# Side-chain recognition between a minibinder and an Arm DNA-binding domain

A phenylalanine on a strand of the target offers a partner two kinds of contact: its backbone is available for hydrogen bonding, and its ring adjoins the nonpolar face of a helix. The target is an Arm DNA-binding domain-containing protein from Enterobacterales, and the partner is an 85-residue minibinder. All structures and changes in binding described here are computational predictions, not experimental observations.

Target sequence: MTQYRQQNNKNDGITQRNTDVLTDKKLKSLKPEGKLYKLSDRDGLYVAVSKTGVISFRYDYRFNRCRDTITFGRYSDDGITLAEARNLLLEAKKLLNSGVSPASS

Starting binder: GKKARRRAVRRYIRRLYPYMPQDASIAFAIQLKLAEKRGKELTLKRVRRIFRRAMRENPPPGYDEEAMEELAEELQAEEEEAEEQ

At the start, the binder's second helix lays I26, I30 and L34 across a patch that includes target I70, F72, L88 and L95. Binder Q31 and N58 hydrogen-bond to the backbone of target F72 and T71, respectively, and binder R38 forms a salt bridge with target E84. Each variant is made from and compared with the baseline, the best design up to that point.

(1) The first variant combines Y17E in helix 1 with Q31R in helix 2. The tyrosine rests on target P102, and the glutamine bonds to the backbone of target F72. The pair is predicted to be helpful and enters the baseline. R31 keeps the backbone bond, E17 only grazes target A103, and binder E57 gains contact with target R74. Arginine may suit the acidic residues around this site, though neither replacement can be credited alone.

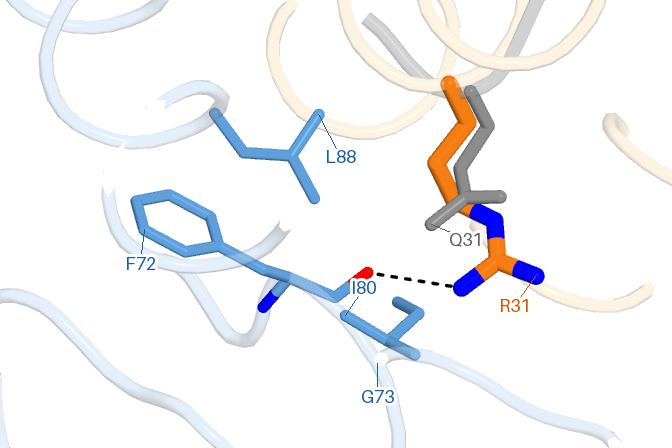
Q31R beside target F72, G73, I80 and L88, with the old side chain gray, the new one orange and target residues blue. These views use one predicted model apiece and draw its polar contacts as dashes; only those that persist from model to model count as bonds in the text.

(2) F28H replaces a helix 2 phenylalanine that has no lasting contact with the target. It is predicted to be very harmful, and the baseline stands. Histidine makes no steady contact either, while binder E57 loses its packing against target R74. The phenylalanine may support the binder's own fold in a way that a smaller, more polar ring cannot.

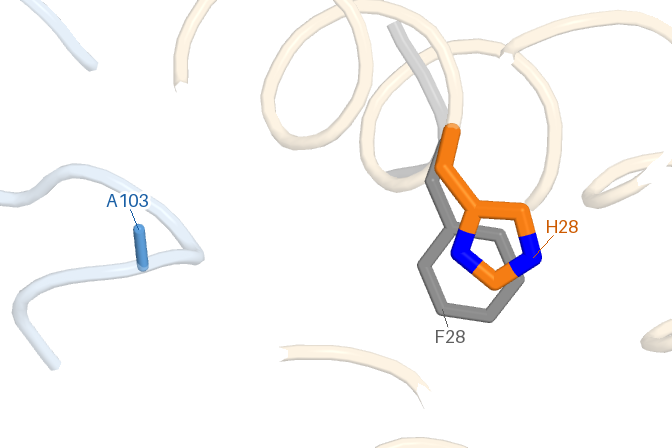
F28H, shown with target A103.

(3) L34V and R38Q alter successive turns of helix 2. The leucine lies against target E84 and L88, while the arginine pairs with E84 and bonds to the backbone of target G79. Predicted to be very harmful, the variant is dropped. It has no reliable placement on the target, plausibly because it shortens a nonpolar contact and removes a charge pair at once.

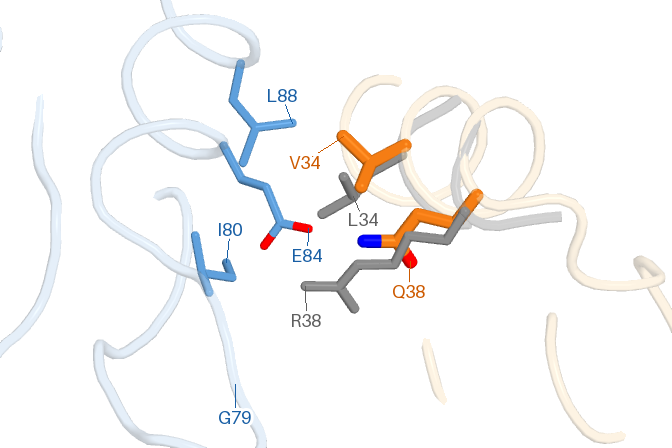
L34V and R38Q laid onto the baseline pose, near target G79, I80, E84 and L88.

(4) D23E and I30A also fall in helix 2. The aspartate touches target I70 near the like charge of D68, and the isoleucine meets target F72, L88, E91 and A92. Together the replacements are predicted to be helpful, and both are carried forward. E23 has the same neighbors as before, while A30 retains only target L88 and E91. Fewer contacts do not readily explain a gain, although alanine may let the helix seat more comfortably.

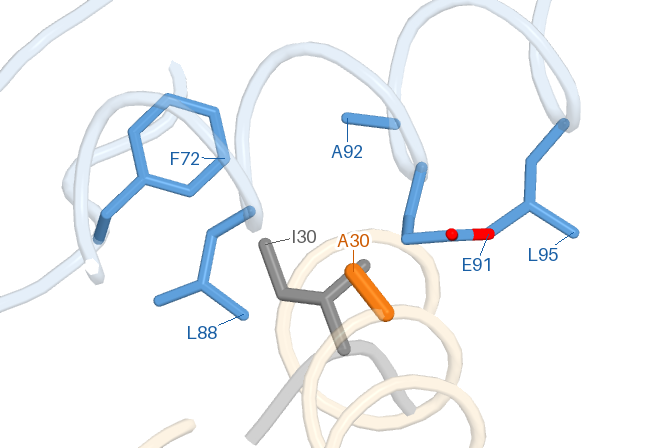
I30A among target F72, L88, E91, A92 and L95.

(5) Q22R replaces a helix 2 glutamine that hydrogen-bonds to target Y61 and leans on F63, while A30Y replaces the alanine facing target L88 and E91. This variant is predicted to be very harmful and is set aside. Its bound arrangement is uncertain. The tyrosine may be too bulky, the arginine may disrupt the bond to target Y61, or both.

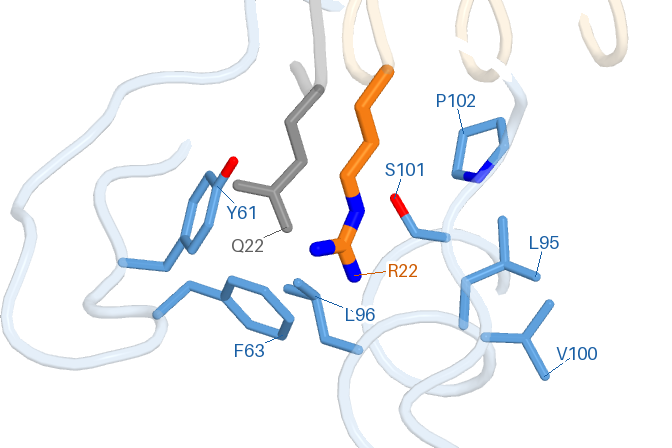
Q22R with target Y61, F63, L95, L96 and P102.

(6) E57R reverses a charge in helix 3, where glutamate contacts target T71 and G73 and forms a salt bridge with R74. The reversal is predicted to be harmless but brings no gain, so E57 stays. Arginine still touches target T71 and now pairs with target D78, which may offset its closeness to the positive R74.

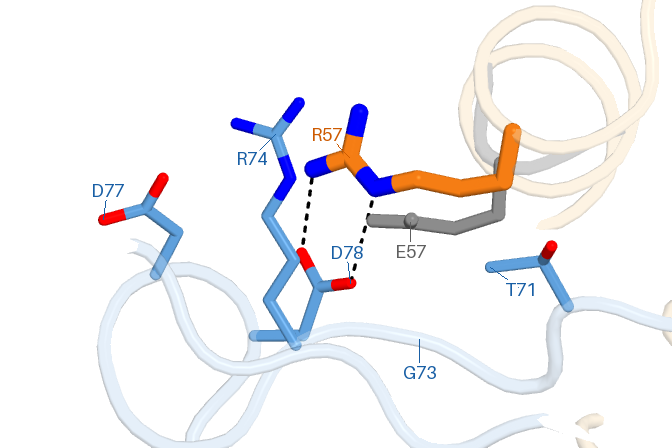
E57R near target T71, G73, R74, D77 and D78.

(7) E57D shortens the same glutamate, the partner of target T71, G73 and R74, by one carbon. The predicted effect is neutral, and the baseline is unchanged. Aspartate keeps the T71 contact and the R74 salt bridge but lies near the negative target D78. With opposite charges side by side, this part of the target seems to accept either sign.

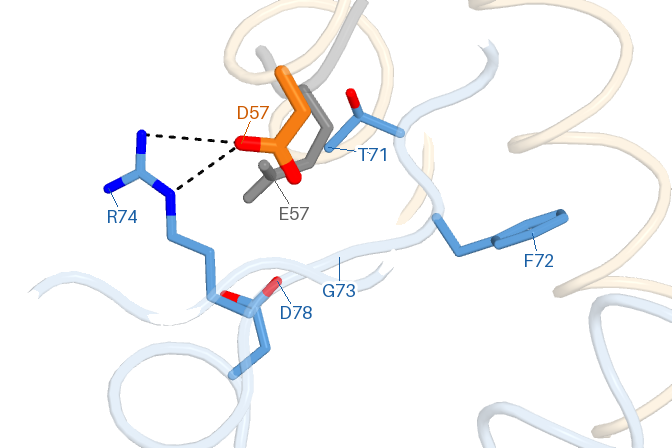
E57D near target T71, G73, R74 and D78.

(8) A29L and L34K come together in helix 2. The alanine just brushes target L95, and the leucine sits against target N87 and L88. The combination is predicted to be very harmful and is not kept. No dependable binding geometry emerges. Placing a charge against target L88 is a likely cost, although crowding by the new leucine could contribute.

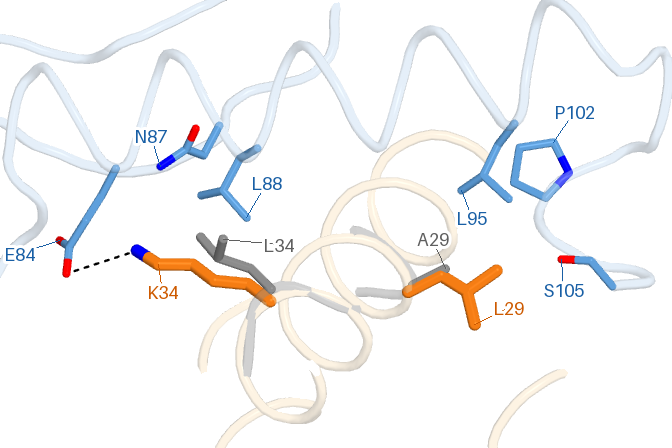
L34K and A29L with target E84, N87, L88, L95 and P102.

(9) R31Y and N58M replace the residues that bond to the target strand's backbone. R31 bonds to target F72 and touches L88, while N58, in a binder loop, bonds to target T71. The pair is predicted to be harmful, so both old residues remain. Tyrosine preserves the arginine's contacts, whereas methionine lies on target I70 and T71 without the hydrogen bond. That missing bond is a plausible cause, as is the lost charge at binder position 31.

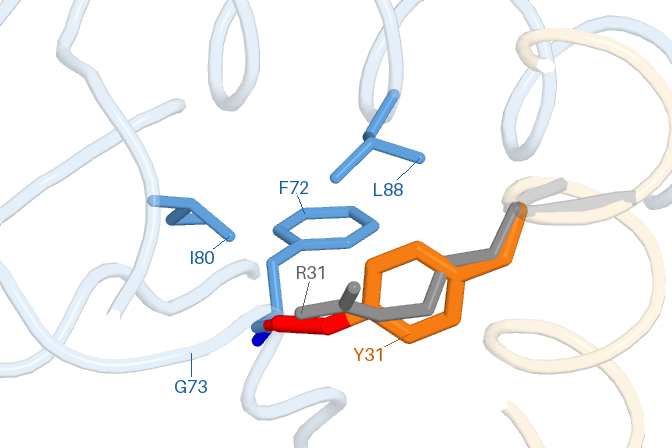
R31Y beside target F72, G73, I80 and L88.

(10) A30K alone replaces the alanine that meets target L88 and E91. The replacement is predicted to be very harmful, and alanine stays. The binder can no longer be placed with confidence. Although lysine could in principle pair with target E91, a position that accepts alanine and isoleucine is probably too enclosed for a long, charged chain.

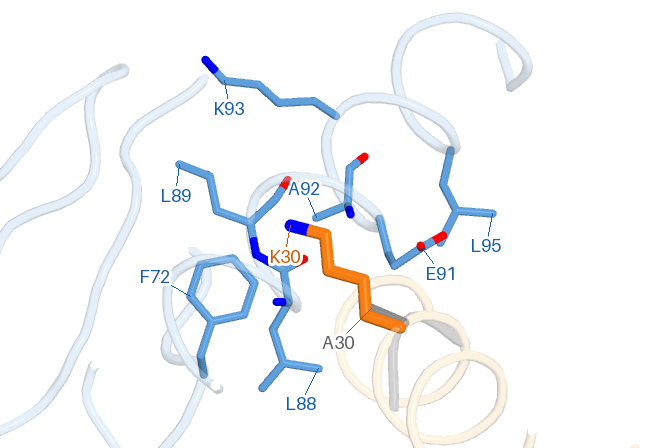
A30K laid onto the baseline pose, among target F72, L88, E91, A92 and L95.

(11) A29D changes the alanine at the edge of target L95, and E57A changes the glutamate that contacts target T71, G73 and R74. In combination they are predicted to be very harmful and are discarded. D29 presses on L95, while A57 keeps only T71. Since binder position 57 can give up its R74 salt bridge, suspicion falls on the carboxylate against leucine. Alanine, however, forms no substitute charge pair as arginine does, so it may share the blame.

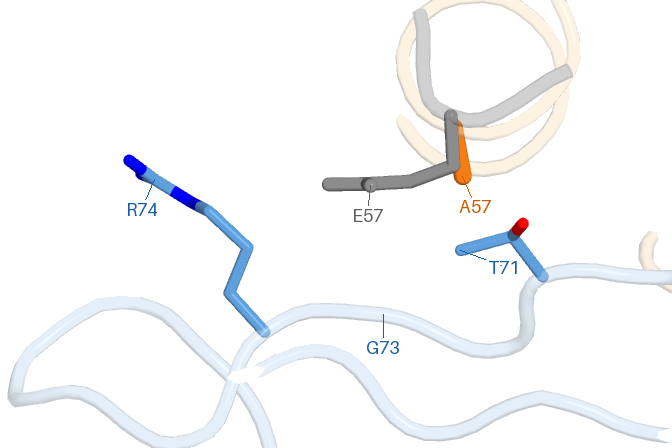
E57A with target T71, G73 and R74.

(12) R53M replaces a helix 3 arginine in glancing contact with target D78. It is predicted to be harmless, with no advantage, and is not adopted. Methionine finds no steady partner, which suggests that this peripheral position contributes little in the current baseline.

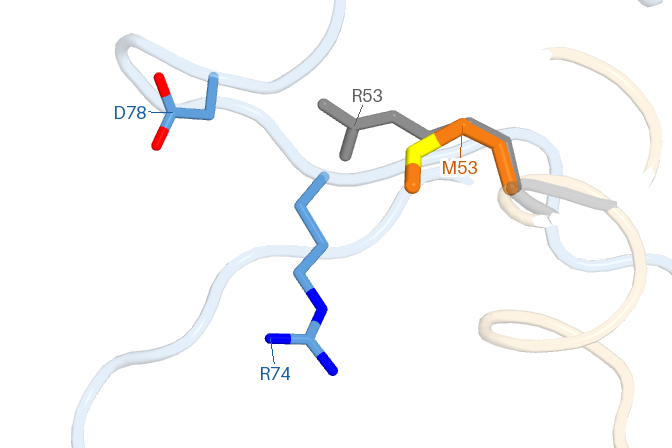
R53M with target R74 and D78.

(13) L34G removes the side chain resting on target N87 and L88, and R38Y replaces the salt-bridge partner of target E84. The result is predicted to be very harmful, leaving the baseline in place. Glycine has no lasting target contact, tyrosine hydrogen-bonds to target N87, and binder E17 gains contact with target P102. These additions apparently cannot repay the lost packing and charge pair, and glycine may also loosen the helix.

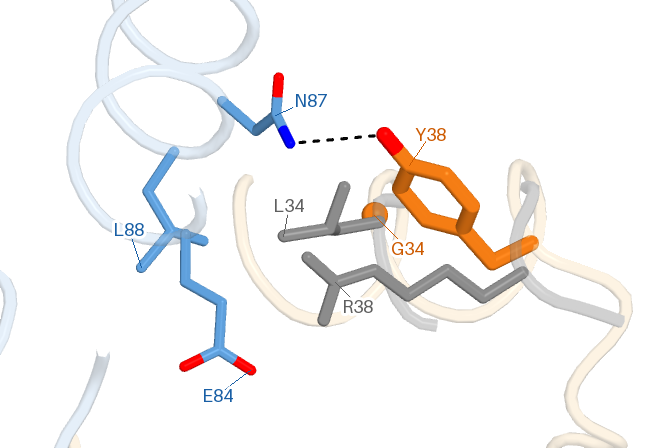
R38Y and L34G facing target E84, N87 and L88.

(14) L34I puts an isomer in place of the leucine on target N87 and L88, while N58Y replaces the asparagine bonded to the backbone of target T71. This pairing is predicted to be very harmful and is dropped. Its position on the target is unresolved. Isoleucine branches nearer the backbone and may fit less well, and tyrosine is unlikely to reproduce asparagine's short-reach bond, but the effects cannot be separated.

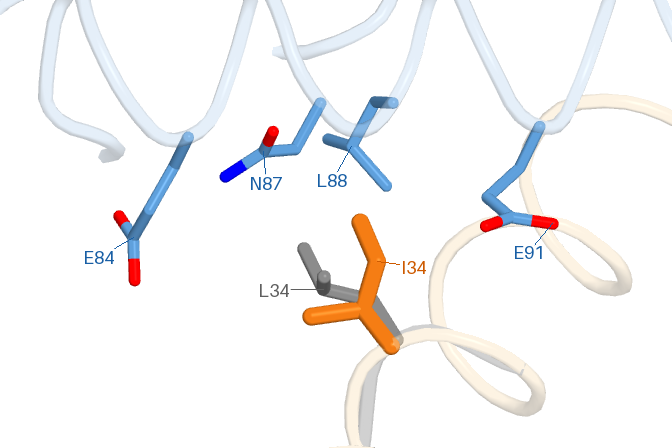
L34I laid onto the baseline pose, near target E84, N87, L88 and E91.

(15) Q22E accompanies E57R. The glutamine engages target Y61 and F63, and the glutamate pairs with target R74. The variant is predicted to be very harmful, and neither replacement is kept. E22 still bonds to Y61 and touches both rings but brings a negative charge near target D68. R57 lies against R74, this time without a bridge to target D78. Because E57R alone appears harmless, Q22E is the likelier cause, probably through repulsion from D68.

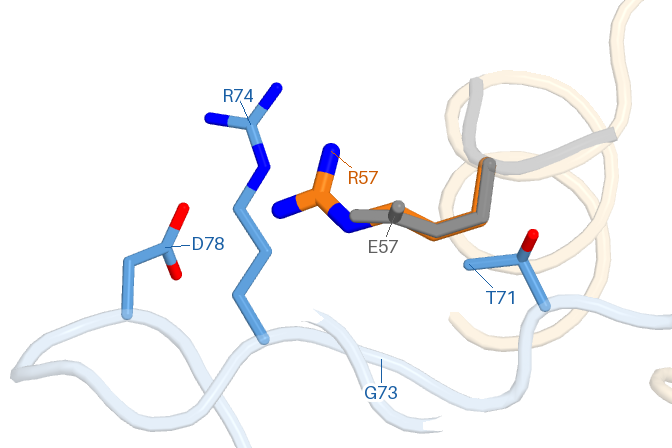
E57R beside target T71, G73, R74 and D78.

(16) A54V enlarges a helix 3 alanine that makes no steady target contact. The replacement is predicted to be helpful and joins the baseline. Valine also stays clear of the target, but binder R31 gains contact with target I80. The effect seems indirect, perhaps arising from fuller packing between the binder's helices.

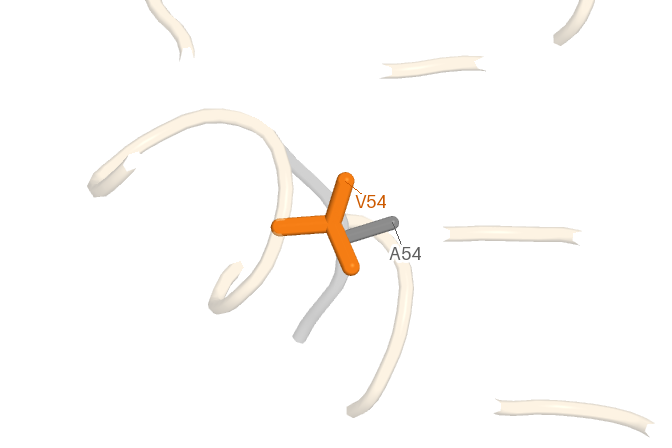
A54V, with no target residue near enough to be drawn.

The best design overall is variant 16, which carries Y17E, D23E, I30A, Q31R and A54V. It is predicted to be far better than the starting binder, and its interface is modelled with confidence.

Final binder: GKKARRRAVRRYIRRLEPYMPQEASIAFAARLKLAEKRGKELTLKRVRRIFRRVMRENPPPGYDEEAMEELAEELQAEEEEAEEQ

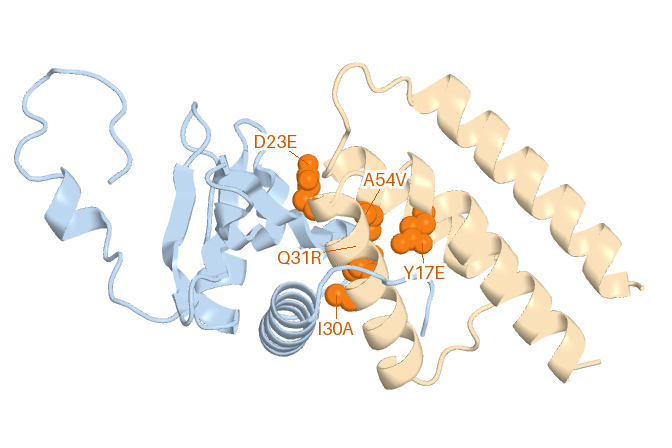
The final complex, with the target pale blue, the binder pale orange and side chains that differ from the start as orange spheres.

The predictions favor a helix that presents nonpolar side chains to the target's central patch: binder I26 against target I70, A92 and L96, and a compact A30 and a leucine at 34 against target L88. Lysine at binder position 30 is disfavored, and bulky rings there are suspect. Every variant that replaces L34 fares badly, although each carries a second change.

Around this patch, the favored binder has well-matched polar groups. A neutral Q22 bonds to target Y61, while R31 and N58 bond to the backbone of target F72 and T71. Binder R38 pairs with target E84, and R31 and R53 pair with target D78. Binder positions 53 and 57 allow some latitude, with either charge accepted at 57. Acids at binder positions 22 and 29, near target D68 and L95, are probably best avoided. Behind the interface, the predictions favor phenylalanine at 28 and valine at 54, nonpolar residues that may hold the binding surface in shape.